# Editing a nanobody against a bacterial nucleic acid-binding protein

The target was a bacterial nucleic acid-binding protein, or possibly one domain of it, and the binder was a nanobody. All structures here were computed, so every effect on binding is a prediction rather than a measurement.

Target sequence: MGTENVDRPAVADAGPLIHLHEVDALDQLGLFETLLVPKVVWQEATTAGRVPAAALRRLESVRQVDDPPAEQAVSFDLLDAGERACLRLCRHERIGLFLTDDLEAREAAQKEGIRPVGSLGIVLRANREGRLTKQTARRTLEALRDQSTLFVRPALVSRVIAKLKNG

Starting nanobody: QVQLVESGGGLVQAGGSLRLSCAASGFDFDVWRMEWYRQAPGKEREGLALIYTEGHGTRYADSVKGRFTISRDNAKNTVYLQMNSLKPEDTAVYYCNVAELTENGPVLRYWGQGTQVTVSA

Modelled complex:
């Protein structure tokens, strides 16, 4: 934990925006009081018609922000421009929570002490914080597995379902 | 047990081509993303390319984009790296890997033994 998280701000990559929208769970991003979305990520998520921009704007916590300045790094990461912008934003704003479904982005975040959370984890948190009942959370997790473009192993979904709380 | 075995390395002149193969076993290959890395002497291992499953695409490091192509053959449980326009700077041991997310922990990677590629001027 390398940053202060008093207001629970987070930075979001396109993956969770797209995947949660695909299963009608985009509103669960209200879990975060402030959710920063770099301009390049906003364009990725909305320009292909994957997530309606109006749907993102309806979320009070979501804020589109300018991309931080690019910094050259030795290339050994398989991150795309959005993922790099998100990690730079986390660093520059001292935000310790990064929403991403990408394995390479998760590993890069962890190396910098930034906690990654994917779409499955967002649903699990929503359940644990009382926003979703166990039954609704389970259905949402199953929809992420079966109906969304999220690439995830079924065994991982089963383990997350097993962690849901009654409610 | 996850096993990854690279082959196809060797000595090649600058400007030449090689095709690397990685035979995989011990896991459900069709549903896992596969990656290629390399490590030159005295340098850190660097990621080169990854391929998702079900036609979800590929990604490349800038240093190899346009020259290297990753592909997979799910019937043979094999991932390939086609390397064209090779440069002396591409000299390294090449590794394939697969990674597993854990529910609360770090990414866990499984590596092959590697195959040497040497590009002479």

Residues are numbered sequentially along each chain, not by an antibody scheme. In the starting model, the binder's CDR3 lay across target L103, R106, E107 and L156. Binder R33, R59 and R109 formed salt bridges with an acidic patch comprising target E83, D102, E104 and E107. In CDR2, L50 rested against target L78 and T53 against target F151.

Each candidate was made from the baseline, the best design up to that point, and compared with it. Edits always name binder residues.

## 1. Candidate L50R

L50R left the nanobody a weaker predicted binder. The CDR2 leucine had packed against target L78, and with arginine there the complex could not be modelled reliably. A long, charged side chain probably suited this nonpolar contact poorly, despite the acidic residues nearby. The baseline kept L50.

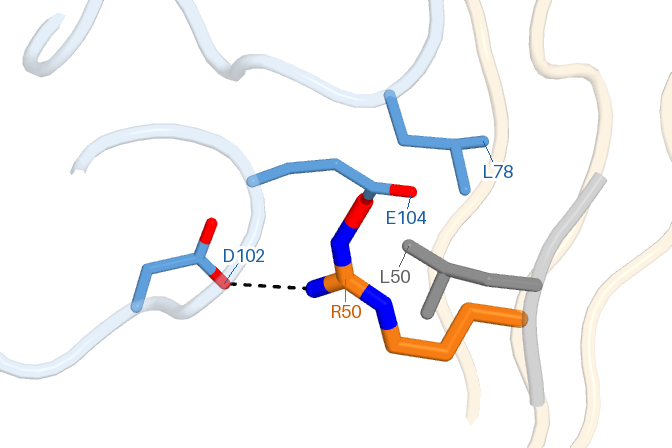
L50R is shown with target L78, D102 and E104, with the old side chain gray, the new one orange and target residues blue. Only one of the repeated predictions is pictured each time, with dashes for its possible hydrogen bonds; the text follows the consensus of the predictions, so the two can differ.

## 2. Candidate A49L, E100Y, V107Y

Once A49L, E100Y and V107Y were introduced, the predicted interaction weakened sharply. Framework A49 had only grazed target L78. In CDR3, E100 had formed a salt bridge with target R153, and V107 had nestled against target L103, R106 and E107. No dependable binding arrangement emerged, so lost charge pairing and added bulk were only possible explanations. All three edits were dropped.

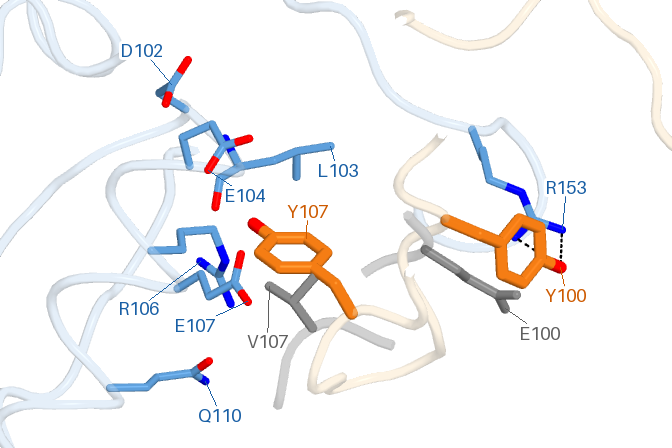
V107Y and E100Y are shown with target D102, L103, E104, R106, E107, Q110 and R153.

## 3. Candidate G105R

G105R left the predicted stability of the complex about unchanged. This CDR3 position made a backbone hydrogen bond to target Q110 both before and after. Such a bond needs no particular side chain, and the arginine found no partner of its own. Glycine stayed.

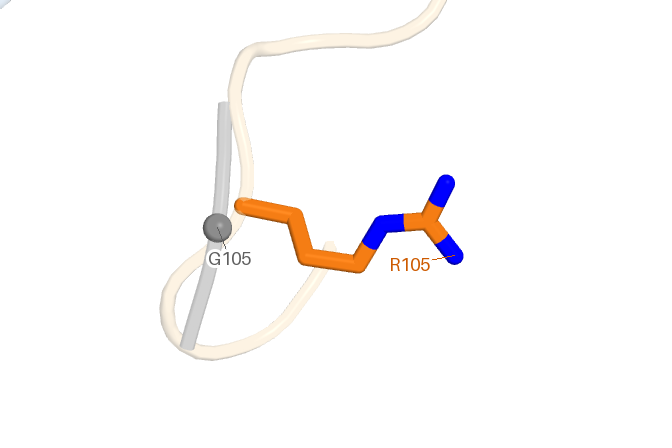
G105R is shown with no target residue close enough to be drawn.

## 4. Candidate T53P

With T53P, the binder was expected to grip the target more tightly. Both threonine and proline packed against target F151, so the contacts did not explain the gain. Proline may have stiffened CDR2 or offered a better nonpolar surface to the aromatic ring. T53P entered the baseline.

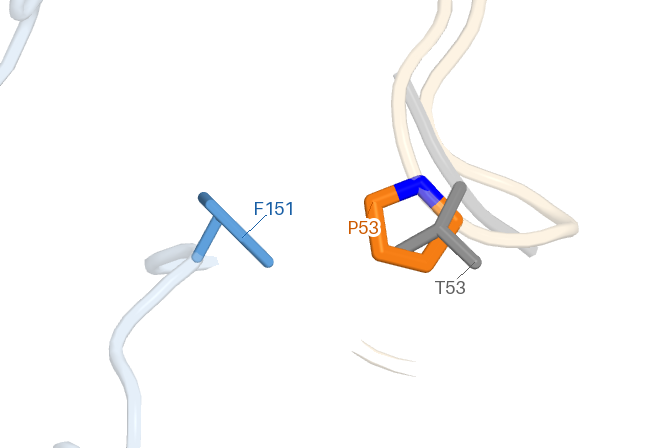
T53P is shown with target F151.

## 5. Candidate R109T

R109T brought a large loss in predicted affinity. The CDR3 arginine had formed salt bridges with target E104 and E107, and the threonine version could not be placed on the target with confidence. Short and neutral, threonine presumably could not replace that pairing. R109 was retained.

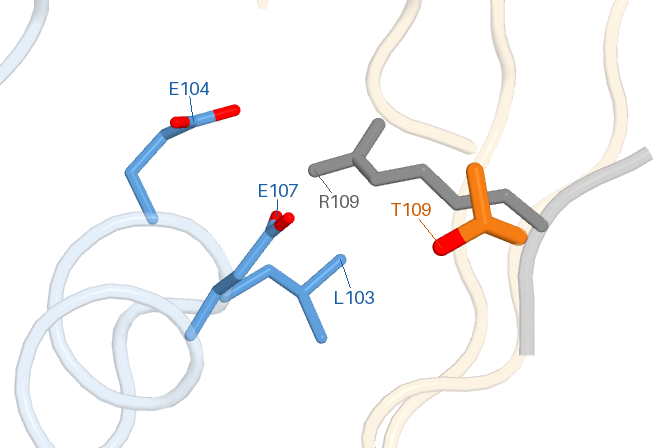
R109T is shown with target L103, E104 and E107.

## 6. Candidate P106Q

Built into the baseline, P106Q tightened predicted binding. The CDR3 proline had brushed target Q110, and the glutamine made no lasting contact, but its neighbors shifted. Binder E103 exchanged its salt bridge to target K163 for a backbone hydrogen bond, binder N104 also bonded to that lysine, and binder G105 gained a backbone bond to target R106. Removing proline may have let the loop settle more favorably. The edit was carried forward.

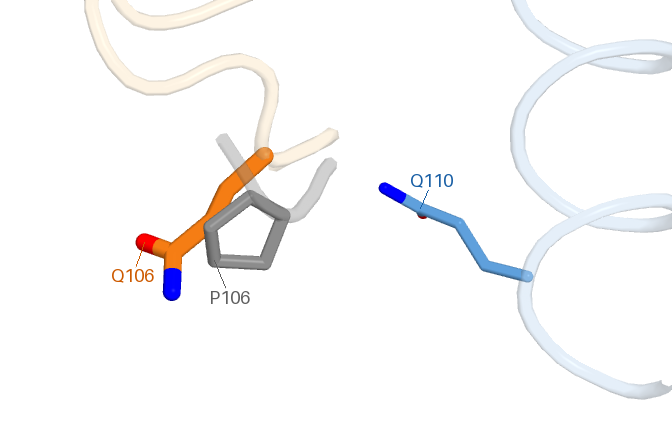
P106Q is shown with target Q110.

## 7. Candidate Y52F, L101F, V107S

Y52F, L101F and V107S together made a much weaker predicted binder. Without its hydroxyl, CDR2 residue 52 lost its hydrogen bond to target D102, and its packing on target F151 went too. In CDR3, F101 lost target L156 but gained a backbone bond to target R153, while S107 gave up packing on target R106 and hydrogen-bonded to target E107. The new bonds apparently did not repay the losses, though no single edit could be blamed. None was kept.

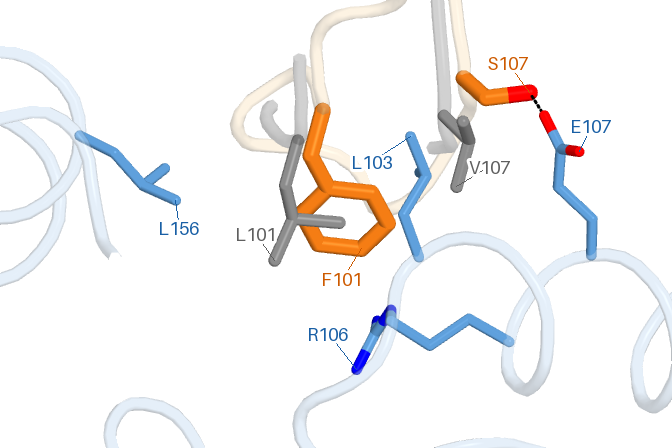
L101F and V107S are shown with target L103, R106, E107 and L156.

## 8. Candidate R109N

Once R109N was introduced, the modelled interaction weakened. Asparagine hydrogen-bonded to target E107 but lacked the arginine's salt bridges to target E104 and E107. Together with R109T, this suggested that polarity alone could not stand in for reach and positive charge. The baseline stood.

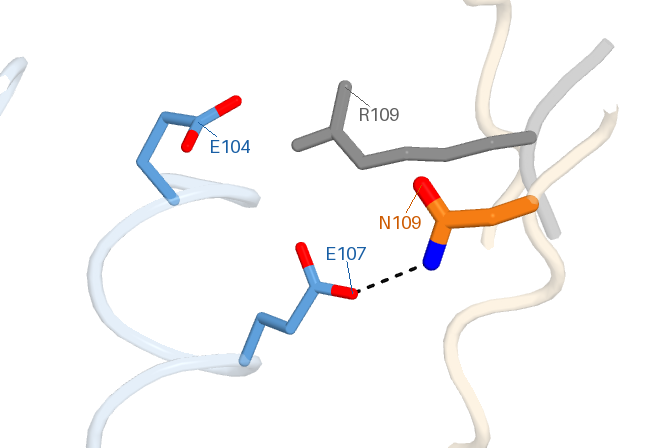
R109N is shown with target E104 and E107.

## 9. Candidate L101Y

L101Y destabilized the predicted complex. Tyrosine touched the same target residues as leucine, L103, R106 and L156, but binder E103 lost its backbone bond to target K163. The larger ring may have nudged the loop out of place. Leucine stayed.

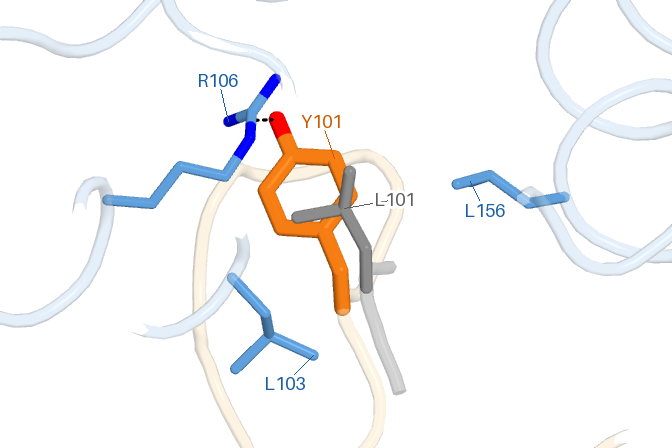
L101Y is shown with target L103, R106 and L156.

## 10. Candidate L50A, Y52F, L101I

With L50A, Y52F and L101I, the binder was expected to hold the target more loosely. L50 had packed on target L78 and E104, whereas alanine only skimmed the former. F52 lost steady contact with target D102 and F151, and I101 no longer reached target L156. Binder A99 gained packing on target L103, but binder N104 lost its bond to target K163. Thinner packing overall was a plausible cause, and the set was discarded.

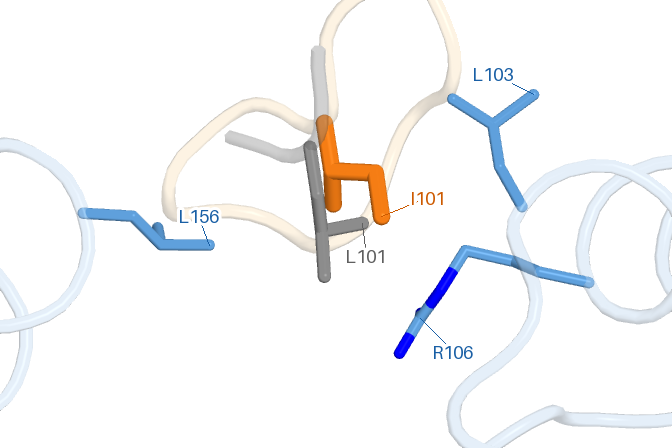
L101I is shown with target L103, R106 and L156.

## 11. Candidate G47I

G47I lowered predicted affinity. The framework glycine had lightly touched target D77 and L78. Isoleucine packed on target L78 and E104, but binder Y37 lost its hydrogen bond to that glutamate. The added bulk seemed to disturb a more useful polar contact, so G47 remained.

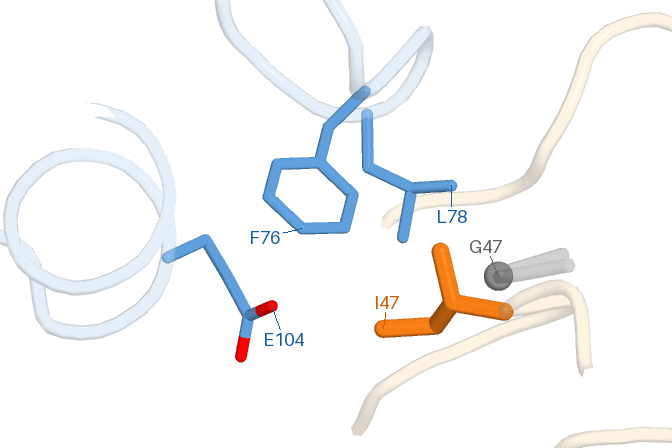
G47I is shown with target F76, L78 and E104.

## 12. Candidate L48Y, Y52D, T102V

Added to the baseline, L48Y, Y52D and T102V strengthened predicted binding. Framework residue 48 stayed in marginal contact with target L78, as did CDR3 residue 102 with target L156. D52 lost the tyrosine's contacts with target D102 and F151. Binder W32 took over from P53 against target F151, binder R33 lost its salt bridge to target E104, and binder E103 lost its backbone bond to target K163. These changes did not explain the improvement. All three edits were carried forward.

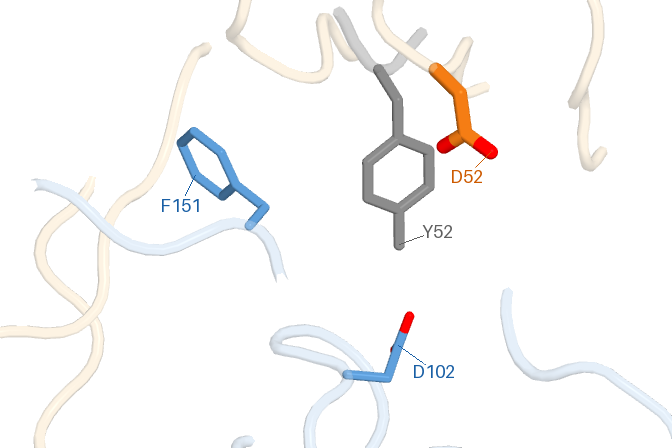
Y52D is shown with target D102 and F151.

## 13. Candidate Y48L, D52Y, A99L

Y48L, D52Y and A99L made the nanobody a stronger predicted binder. The first two restored the starting residues: L48 remained peripheral, and Y52 again packed on target F151. In CDR3, A99 had scarcely reached target L103 and F151, whereas leucine packed against target L103, E104 and E107. Binder R33 also gained packing on target L103 and F151, though binder W32, L50 and E100 each lost a packing contact. Leucine may have filled a gap, but its contribution was not isolated. This became the baseline, still carrying T102V.

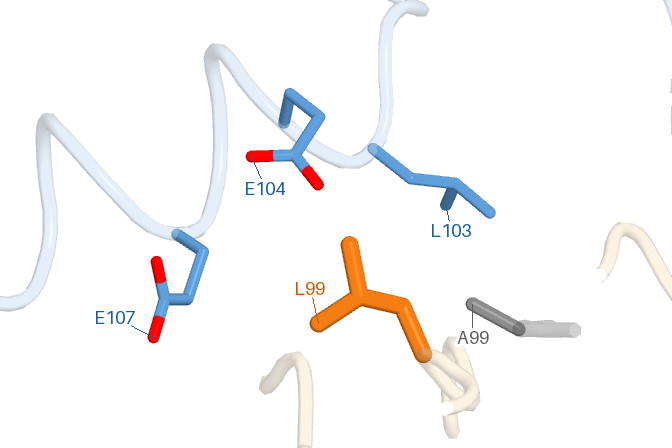
A99L is shown with target L103, E104 and E107.

## 14. Candidate L99S

Once L99S was introduced, the predicted interaction became far weaker. Serine kept only a faint contact with target L103 and lost the packing on target E104 and E107. Binder L101 and V107 also lost backbone bonds to target R153 and Q110, respectively. New salt bridges from binder R33, R59 and D62 did not compensate. This single edit suggested that nonpolar bulk at 99 helped seat CDR3, and L99 was retained.

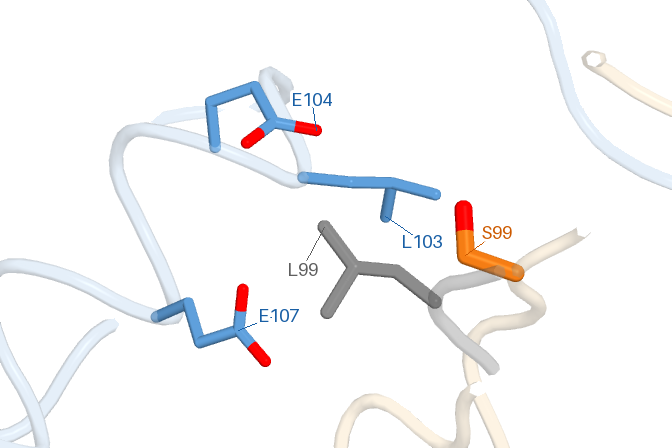
L99S is shown with target L103, E104 and E107.

## 15. Candidate V31Q, Y52V, L101E

V31Q, Y52V and L101E destabilized the modelled complex. CDR1 residue 31 remained at the fringe, and V52 lost the packing on target F151. E101 kept the leucine's contacts and added a salt bridge to target R106, but binder E103 lost packing on target R159 and its backbone bond to target K163. Placing a charge beside two target leucines may have been costly, although the edits could not be separated. The baseline was unchanged.

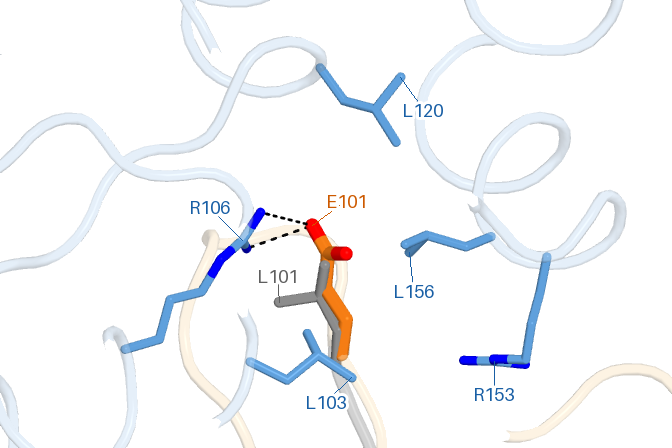
L101E is shown with target L103, R106, L120, R153 and L156.

## What this target wants from a binder

The best design was candidate 13, which carried T53P, A99L, T102V and P106Q. It was predicted to bind far better than the start, with a confidently modelled interface.

Final nanobody: QVQLVESGGGLVQAGGSLRLSCAASGFDFDVWRMEWYRQAPGKEREGLALIYPEGHGTRYADSVKGRFTISRDNAKNTVYLQMNSLKPEDTAVYYCNVLELVENGQVLRYWGQGTQVTVSA

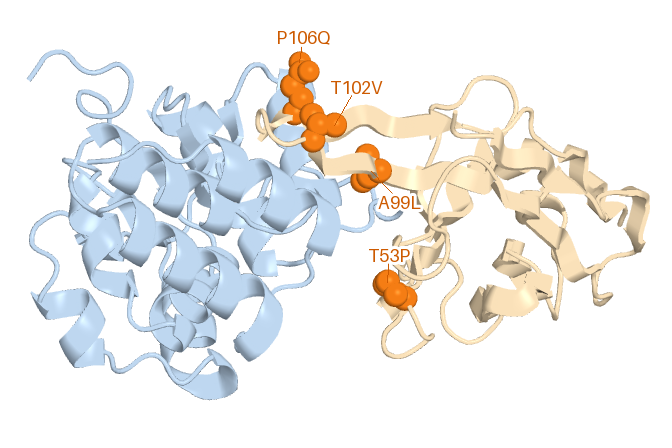
The final complex is shown with the target pale blue, the binder pale orange and side chains that differ from the start as orange spheres.

The predictions favor leucines at binder 99 and 101 around target L103, and another at 50 against target L78. They also favor arginine at 109, paired with target E104 and E107. Binder R33 and R59 supplied further salt bridges to the acidic patch, and binder Y37 a hydrogen bond, though none was edited.

Near target F151, the models prefer proline at binder 53. Tyrosine at 52 packed there too, but one improved candidate did without it. In CDR3, glutamine is favored over proline at 106, while 105 tolerated arginine.

The predictions argue against neutral replacements at binder 109, serine at 99, tyrosine at 101, arginine at 50 and bulk at 47. An added contact was not enough when its neighbors lost theirs.